The target is a tetratricopeptide repeat protein from Leptospira.

Target sequence: MRKYILLIFLLTTNINSDSLKNREIYTSECSKRNMISCYNLGHMFLYGIDGEKDLINAQKYFTLACNSNIEDACFGLTQMSKDGLGPENDLYKYTDYLSKLCQKGDSNNCGKLGNIFYNGNLVPKDLSKAHEYFKKSCNGGNDLGCAKVKVIQIEINNQQ

Starting binder sequence: MLTSEEITSLFNAVKKVMRRRLEGDDGPPDDEDEEELSKLSDEELPEKFKELFKKIIEEQRKQQ

A model of the two together, with the target as the first chain:
Amino acid sequence: MRKYILLIFLLTTNINSDSLKNREIYTSECSKRNMISCYNLGHMFLYGIDGEKDLINAQKYFTLACNSNIEDACFGLTQMSKDGLGPENDLYKYTDYLSKLCQKGDSNNCGKLGNIFYNGNLVPKDLSKAHEYFKKSCNGGNDLGCAKVKVIQIEINNQQ
Amino acid sequence: MLTSEEITSLFNAVKKVMRRRLEGDDGPPDDEDEEELSKLSDEELPEKFKELFKKIIEEQRKQQ
């Protein structure tokens, strides 16, 4: 009886050893503040890779990584929220991350924010915010941002 | 027979294509990997992401 119970545990562990190792490794690394490992673990839970799908843990580990400025994790939270797989409040996690970089003078991230609010694919369309962010991008030296300011101003005027 | 560098390049490219579609970035692709992956449909692209992510995990496992 005890011999077969131990053998069953060993066989189960061996059958899933590589997949269990990956989640155990990333969990340990995440607990030691490797935030890229938190991000990887989030995807493993989201897609059910090397274990069961778990949306609560996916959101939890993406949040840890996003709070430590892992851009891809912030995007992951926004995408989960957009798909109805996470809290509604997570919808703006990616744009909030980009906004912090834009405020520090990163004109490329200002341009990304302009595009995001202009197209409405990721968050609700907002032409006033798109115009604001394209202006910041233009003033930061991004020529594409300057071209977008002109285009968006025409569209705003036409909505009257 | 993809190398570790090729897998990484494709994974970064698929992330970029997926992100640019949601951001509304209509600019030209930055390289050949992005151009090739940009031909995938909205349904195919997440499956390609998952495939490449699994390969990235497998490459990391080999270093243990």
């Amino acid at each position: 009886m005890r011999k077969y119970i131990l053998l069953i545990f060993l066989l189960t562990t061996n059958i899933n050893s590589d997949s269990l190792k990956n989640r155990e490794i990333y969990t340990s690394e995440c607990s030691k503040r490797n935030m890229i490992s938190c991000y990887n673990l989030g995807h493993m839970f989201l897609y059910g890779i090397d274990g069961e799908k778990d949306l609560i843990n996916a959101q939890k580990y993406f949040t840890l990584a996003c709070n430590s400025n892992i851009e891809d994790a912030c995007f992951g939270l926004t995408q989960m929220s957009k798909d109805g797989l996470g809290p509604e409040n997570d919808l703006y996690k990616y744009t909030d991350y980009l906004s912090k970089l834009c405020q520090k003078g990163d004109s490329n991230n200002c341009g990304k924010l302009g595009n995001i609010f202009y197209n409405g694919n990721l968050v609700p369309k907002d032409l006033s915010k798109a115009h604001e962010y394209f202006k910041k991008s233009c003033n930061g030296g991004n020529d594409l941002g300057c071209a977008k300011v002109k285009v968006i101003q025409i569209e705003i005027n036409n909505q009257q | 027979m993809l190398t570790s560098e090729e897998i990484t390049s494709l994974f970064n490219a698929v992330k970029k294509v997926m992100r640019r579609r949601l951001e509304g970035d209509d600019g030209p692709p930055d390289d050949e990997d992005e151009e090739e992956l940009s031909k995938l449909s909205d349904e195919e692209l997440p499956e390609k992401f998952k495939e490449l992510f699994k390969k990235i995990i497998e490459e990391q496992r080999k270093q243990q």

All structures and binding effects described here come from computational prediction, not laboratory measurement.

## Mutant 1

With the starting binder as the baseline, are L22→Q, G24→S and Q60→W tolerated without loss of predicted affinity?

Result: No, it falls sharply. In the baseline, L22 rests against target F75 and L122, G24 skims target N115 and N119, and Q60 hydrogen-bonds to target Y26. The mutant cannot be placed reliably. A polar glutamine may suit the hydrophobic patch poorly, but any of the substitutions could be responsible.

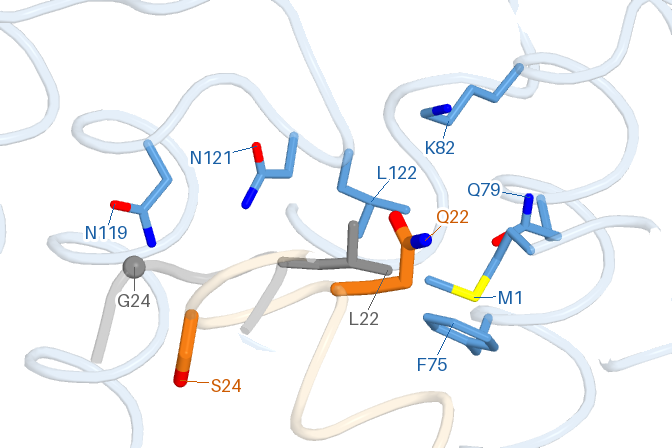
L22→Q and G24→S near target F75, N119 and L122, with old side chains gray, new ones orange and target residues blue. Each close-up shows one of several predicted models, with close polar atoms joined by dashes; only those that persist from model to model count as bonds in the text.

## Mutant 2

Do R19→E, E23→D and Q64→R raise predicted binding?

Result: They don't; they lower it greatly. Reversing the charge at 19 removes salt bridges to target E71 and D72, and probably invites repulsion. The shorter D23 loses the hydrogen bond to target Y94. R64 gains a salt bridge to target E29, but the binder settles in a different position.

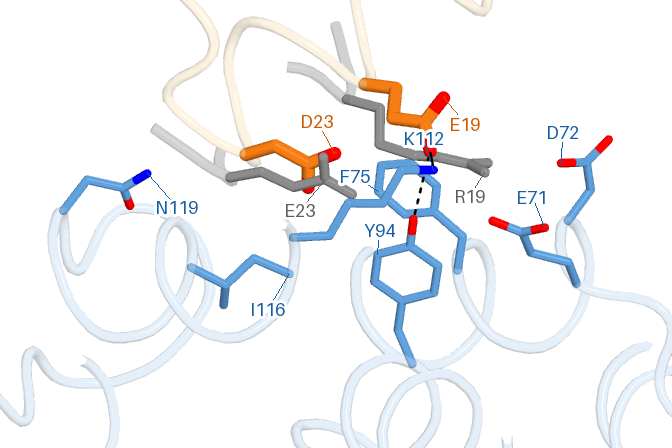
E23→D and R19→E beside target E71, D72, F75 and Y94.

## Mutant 3

Is modelled binding better after E23→L and F49→T, or not?

Result: Not. It's worse. L23 keeps contact with target I116 but cannot hydrogen-bond to target Y94. F49 lies against target H43 and Y47, whereas the small T49 only grazes Y47. Either loss could matter.

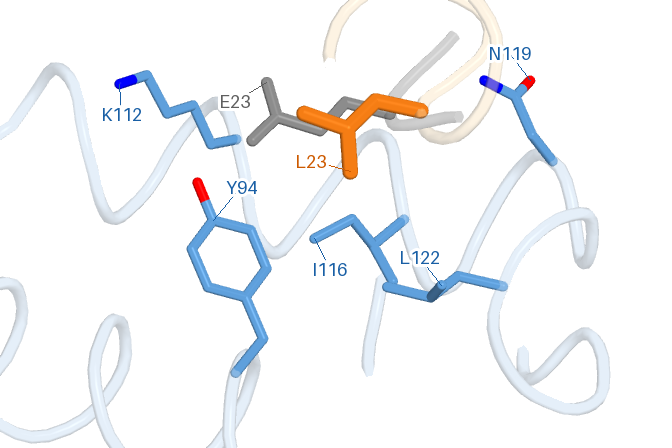
E23→L among target Y94, K112 and I116.

## Mutant 4

Can the binder take K15→P, E23→N and I57→M and keep its predicted affinity?

Result: No, much is lost, and no dependable complex emerges. Proline cannot make K15's salt bridge to target D72 and may disrupt the first helix. The mutant also shortens the side chain that reaches target Y94 and replaces I57, which sits against target N22 and Y26.

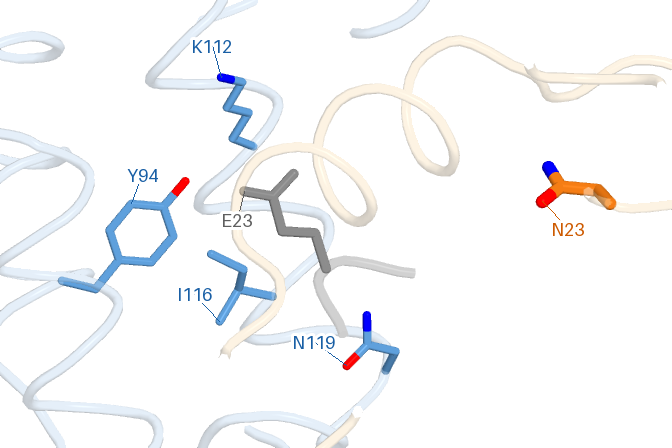
E23→N near target Y94 and I116, with the mutant overlaid on the baseline's position.

## Mutant 5

Would you expect K15→R, E23→D and F49→Y to raise binding?

Result: They don't; predicted binding drops steeply, and the binder's placement is uncertain. Each substitution looks conservative, yet keeping a charge or a ring does not guarantee the same fit. Aspartate may again be too short to reach target Y94, though the changes facing target D72 and Y47 could also contribute.

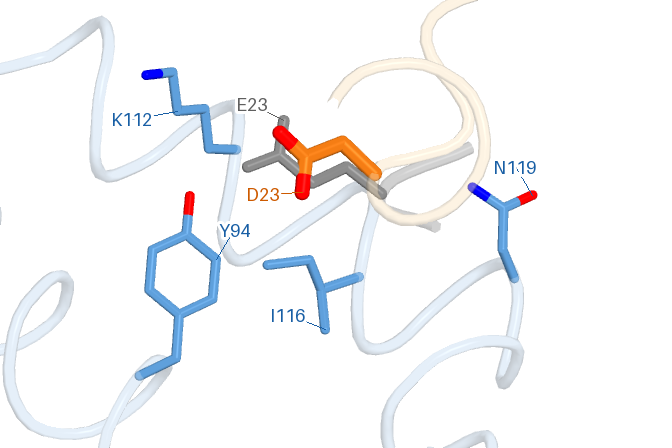
E23→D near target Y94, K112 and I116.

## Mutant 6

Is predicted binding better with R21→W, F53→Q and Q64→R?

Result: No, it's far worse, with no trustworthy binding arrangement. In the baseline, F53 on the third helix nestles among target N40, H43, M44 and I49. Trading that ring for a polar amide is a plausible cause, although the other substitutions are not tested separately.

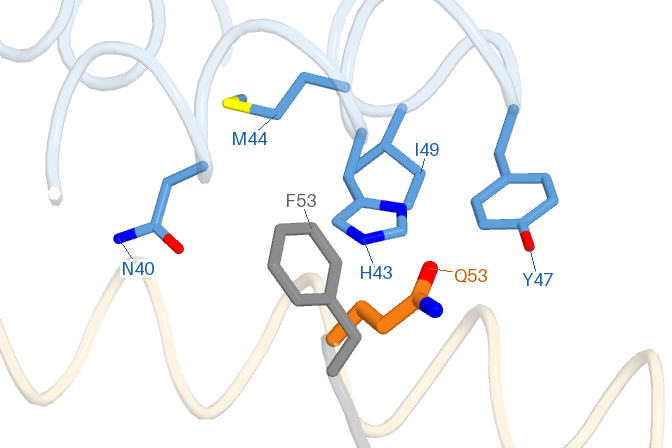
F53→Q by target N40, H43, M44 and I49, with the mutant overlaid on the baseline's position.

## Mutant 7

Are E23→D, K50→R and Q60→M tolerated in the prediction?

Result: No, expected affinity falls heavily, and the mutant finds no convincing placement. Methionine lacks the amide with which Q60 bonds to target Y26, and arginine alters the side chain lying against target Y47. E23→D recurs among the large losses, which makes it suspect without isolating it.

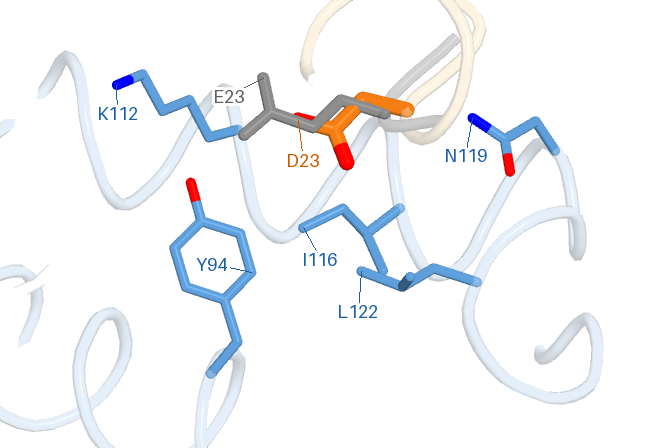
E23→D near target Y94 and K112, with the mutant overlaid on the baseline's position.

## Mutant 8

Do L22→V and K54→D raise computed binding?

Result: They don't; it is roughly flat, so the baseline stays. V22 keeps leucine's contacts with target F75 and L122 and adds a backbone hydrogen bond to target N119, while R21 loses its bond to target N121. D54 has much less contact with target I49 than lysine does. Gains and losses may cancel.

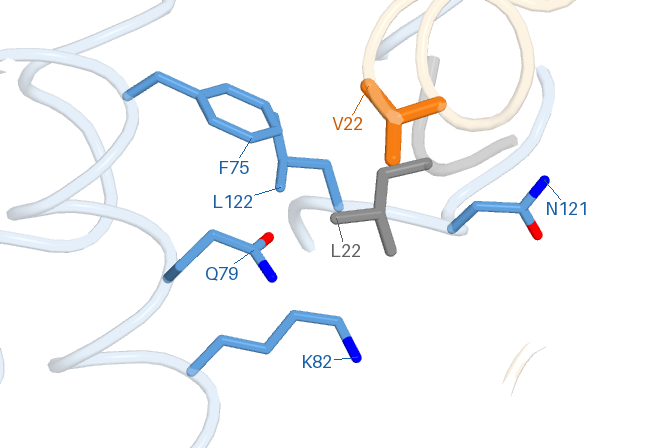
L22→V beside target F75 and L122.

## Mutant 9

Is modelled binding better after M18→Q and L22→V, or not?

Result: Better, yes, and both substitutions enter the baseline. V22 again touches target F75 and L122 and bonds through its backbone to target N119. Position 18 merely trades a faint contact with target Q79 for one with F75. Valine also appears in the level mutant 8, so the contacts do not settle which substitution helps.

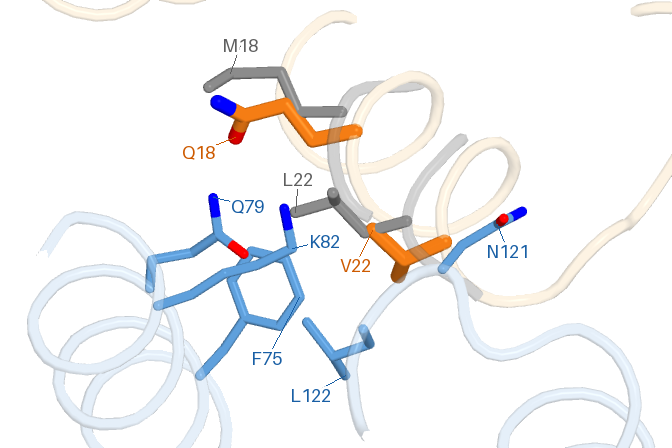
L22→V and M18→Q near target F75, Q79 and L122.

## Mutant 10

Does the new baseline accept Q18→Y and V22→Y without loss of predicted affinity?

Result: No, the loss is large. Both tyrosines lie against target F75 and hydrogen-bond to target Q79, and Y22 also reaches target K82 and N121. However, valine's backbone bond to target N119 disappears. The rings may crowd this site despite their added contacts.

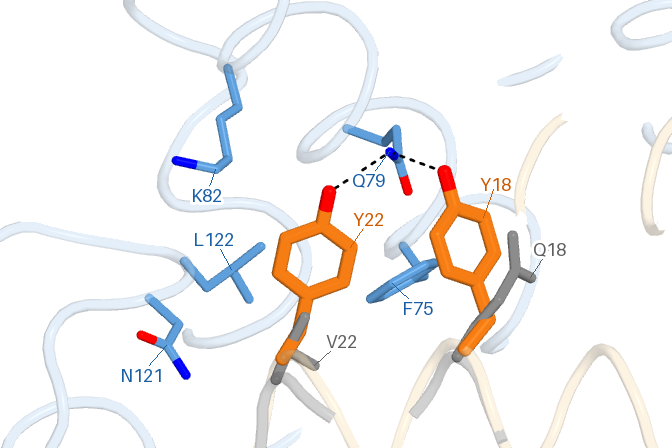
V22→Y and Q18→Y beside target F75, Q79 and K82.

## Mutant 11

Do E5→D, T8→I and D31→S raise predicted binding?

Result: They don't; it stays about level, and the baseline is kept. These positions, in the first helix and the following loop, make no lasting contact with the target before or after, which probably explains the indifference.

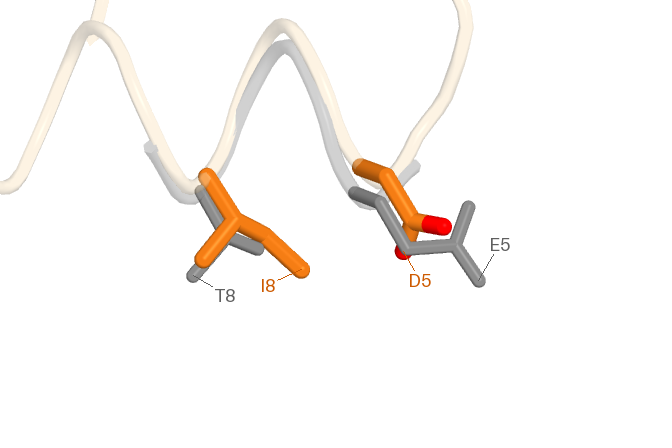
E5→D and T8→I, with no target residue near enough to draw.

## Mutant 12

Is binding expected to be better after R19→F, R21→Q and R61→Y?

Result: No, it's much worse, and the complex cannot be modelled with confidence. Phenylalanine cannot replace R19's salt bridges to target E71 and D72. R21 only brushes target N121 and R61 leans on target N22, so position 19 is the likeliest cause.

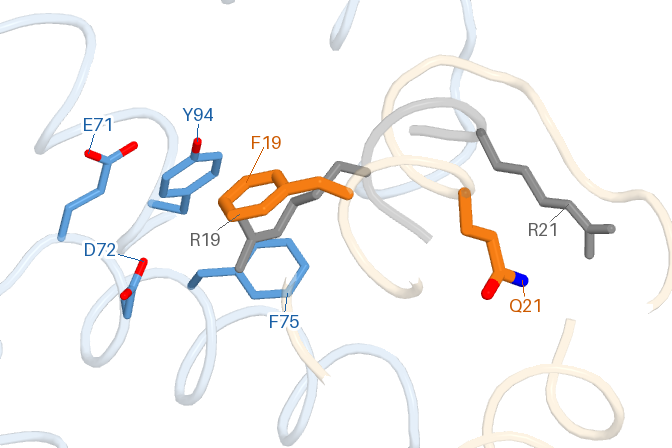
R19→F and R21→Q, shown with target E71, D72, F75 and Y94.

## Mutant 13

Are V22→F and E51→A tolerated without loss of modelled affinity?

Result: No, it drops sharply. Like tyrosine, F22 spreads onto target Q79 and K82 and gives up the backbone bond to target N119. Position 51 has no stable target contact either way, so the ring at 22 is the more probable problem.

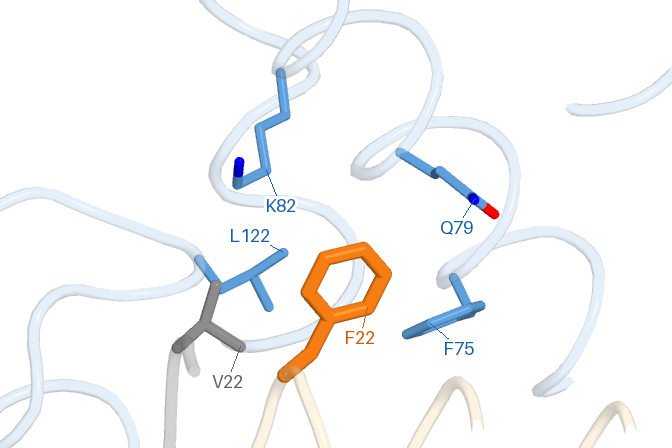
V22→F among target F75, Q79, K82 and L122.

## Mutant 14

Would K15→R, E23→L and I57→V raise predicted binding?

Result: They wouldn't; they lower it greatly, and the binder moves on the target. R15 lies against target H43 and F75 instead of pairing with D72. L23 keeps target I116 but loses Y94 and K112. The smaller V57 lets go of target N22, Y26 and N40, so both helices lose anchors.

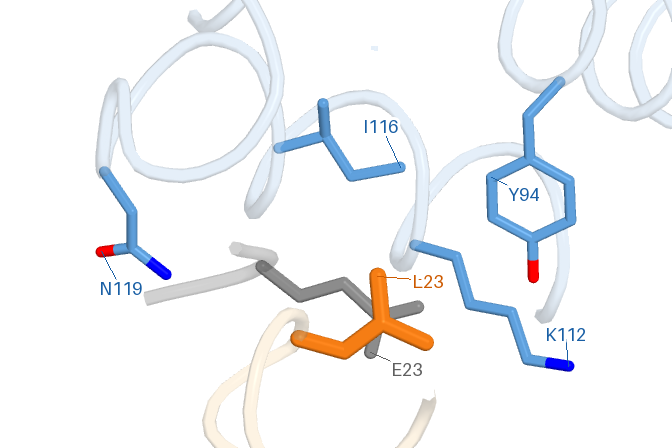
E23→L near target Y94, K112 and I116.

## Mutant 15

Is computed binding better after R19→S and Q64→M, or not?

Result: Not. It's far worse, and no reliable placement is found. Q64, at the chain's end, only skims target I25 and E29. The stronger suspect is serine, which is too short and lacks the charge to pair with target E71 and D72 as R19 does.

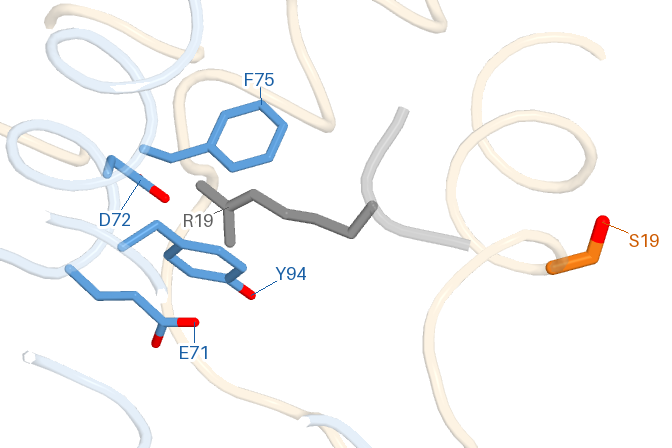
R19→S near target E71, D72 and F75, with the mutant overlaid on the baseline's position.

## Mutant 16

Can the binder take E32→P, P46→K and K55→Q and keep its predicted affinity?

Result: Yes, and it even improves, so all three join the baseline. P46 has no lasting target contact, whereas K46 forms a salt bridge with target D83. Binder E23 also gains one with target K112, though it comes close to the like-charged target E71. Positions 32 and 55 stay off the interface. The new charge pairs plausibly explain the gain, but no substitution is tested alone.

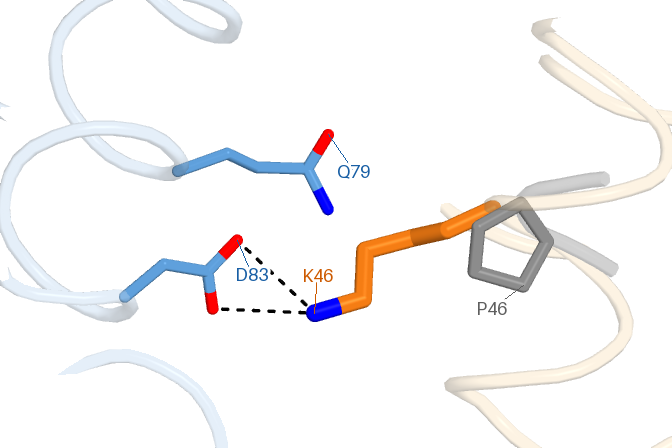
P46→K beside target Q79 and D83.

## Mutant 17

Do V22→H and K50→I raise modelled binding?

Result: They don't; they lower it. H22 touches target F75 and L122 but lacks valine's backbone bond to target N119. I50 still meets target Y47, yet binder F53 loses that residue and K46 loses its salt bridge to target D83. The cost may lie partly in these neighbours.

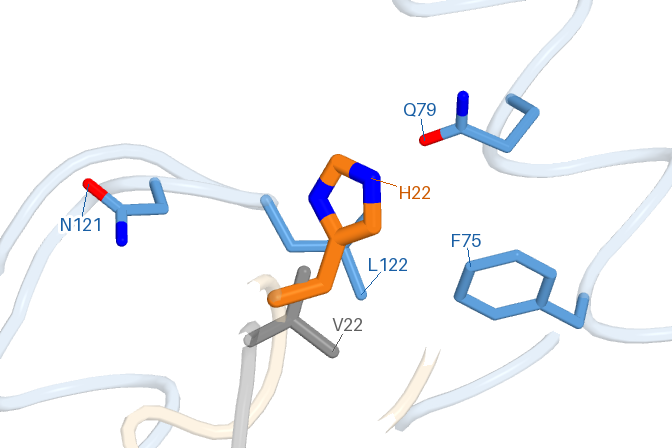
V22→H near target F75, Q79 and L122.

## Mutant 18

Is predicted binding better with V22→M and E23→M?

Result: No, it's much worse. M22 extends to target Q79 and K82 and forms a backbone bond with target L122. M23 lies against target F75, Y94 and I116, but has neither the hydrogen bond to Y94 nor the salt bridge to K112. Hydrophobic contact seems a poor replacement for these polar links.

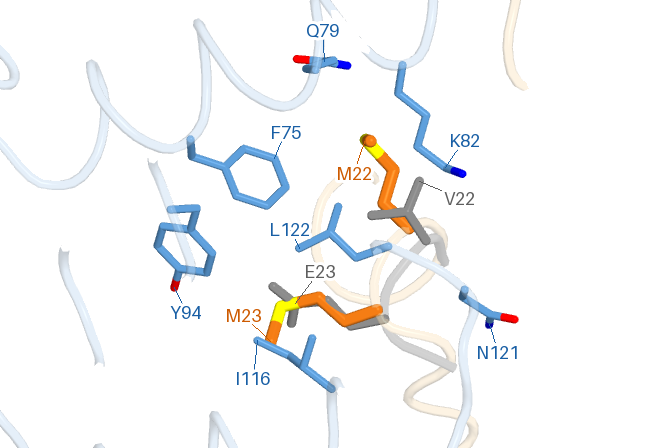
E23→M and V22→M among target F75, Y94, I116 and L122, with the baseline overlaid on the mutant's position.

## Mutant 19

Are K50→I and R61→Y tolerated without loss of predicted affinity?

Result: No, affinity is lost. Y61 gains a hydrogen bond to target D18, and I50 keeps contact with target Y47. However, binder F53 parts from Y47 and I57 loses its backbone bond to target N22. K50→I is shared with mutant 17 and may contribute to both declines.

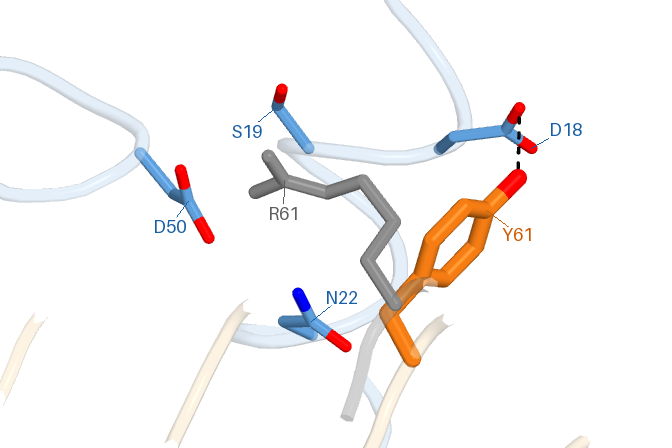
R61→Y near target D18, S19 and N22.

## What this target wants

The best design is mutant 16, which carries M18→Q, L22→V, E32→P, P46→K and K55→Q and is predicted to bind better than the start, with a confidently modelled interface.

Final binder sequence: MLTSEEITSLFNAVKKVQRRRVEGDDGPPDDPDEEELSKLSDEELKEKFKELFKQIIEEQRKQQ

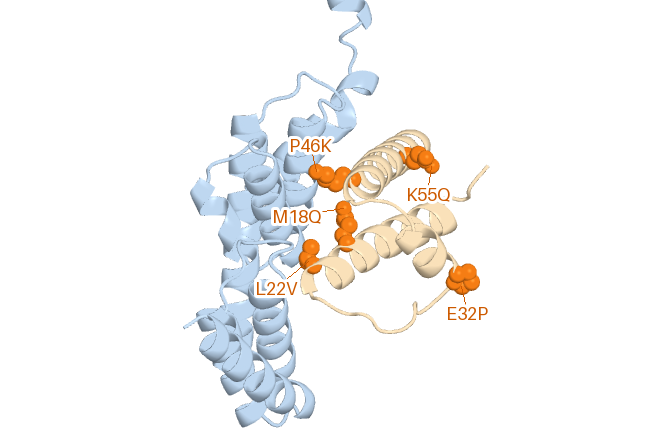
The whole final complex, with the target pale blue, the binder pale orange and side chains that differ from the start as orange spheres.

On the binder's first helix, the predictions favor K15 and R19 as positive partners for target D72 and, through R19, E71. Position 22 suits a compact aliphatic side chain beside target L122, with valine in the best design. Position 23 suits glutamate, whose length and charge serve target Y94 and K112.

On the third helix, they favor lysine at 46 opposite target D83, and phenylalanines at 49 and 53 against the surface around target H43 and Y47. K50 and K54 lie along target Y47 and I49, while I57 and Q60 hold target Y26 through hydrophobic contact and a hydrogen bond, respectively.

The predictions argue against removing the charge at 19, placing rings or methionine at 22, shortening or neutralizing E23, and shrinking F49, F53 or I57. Every mutant combines substitutions, so these preferences are inferences, firmest where they recur at 19, 22 and 23.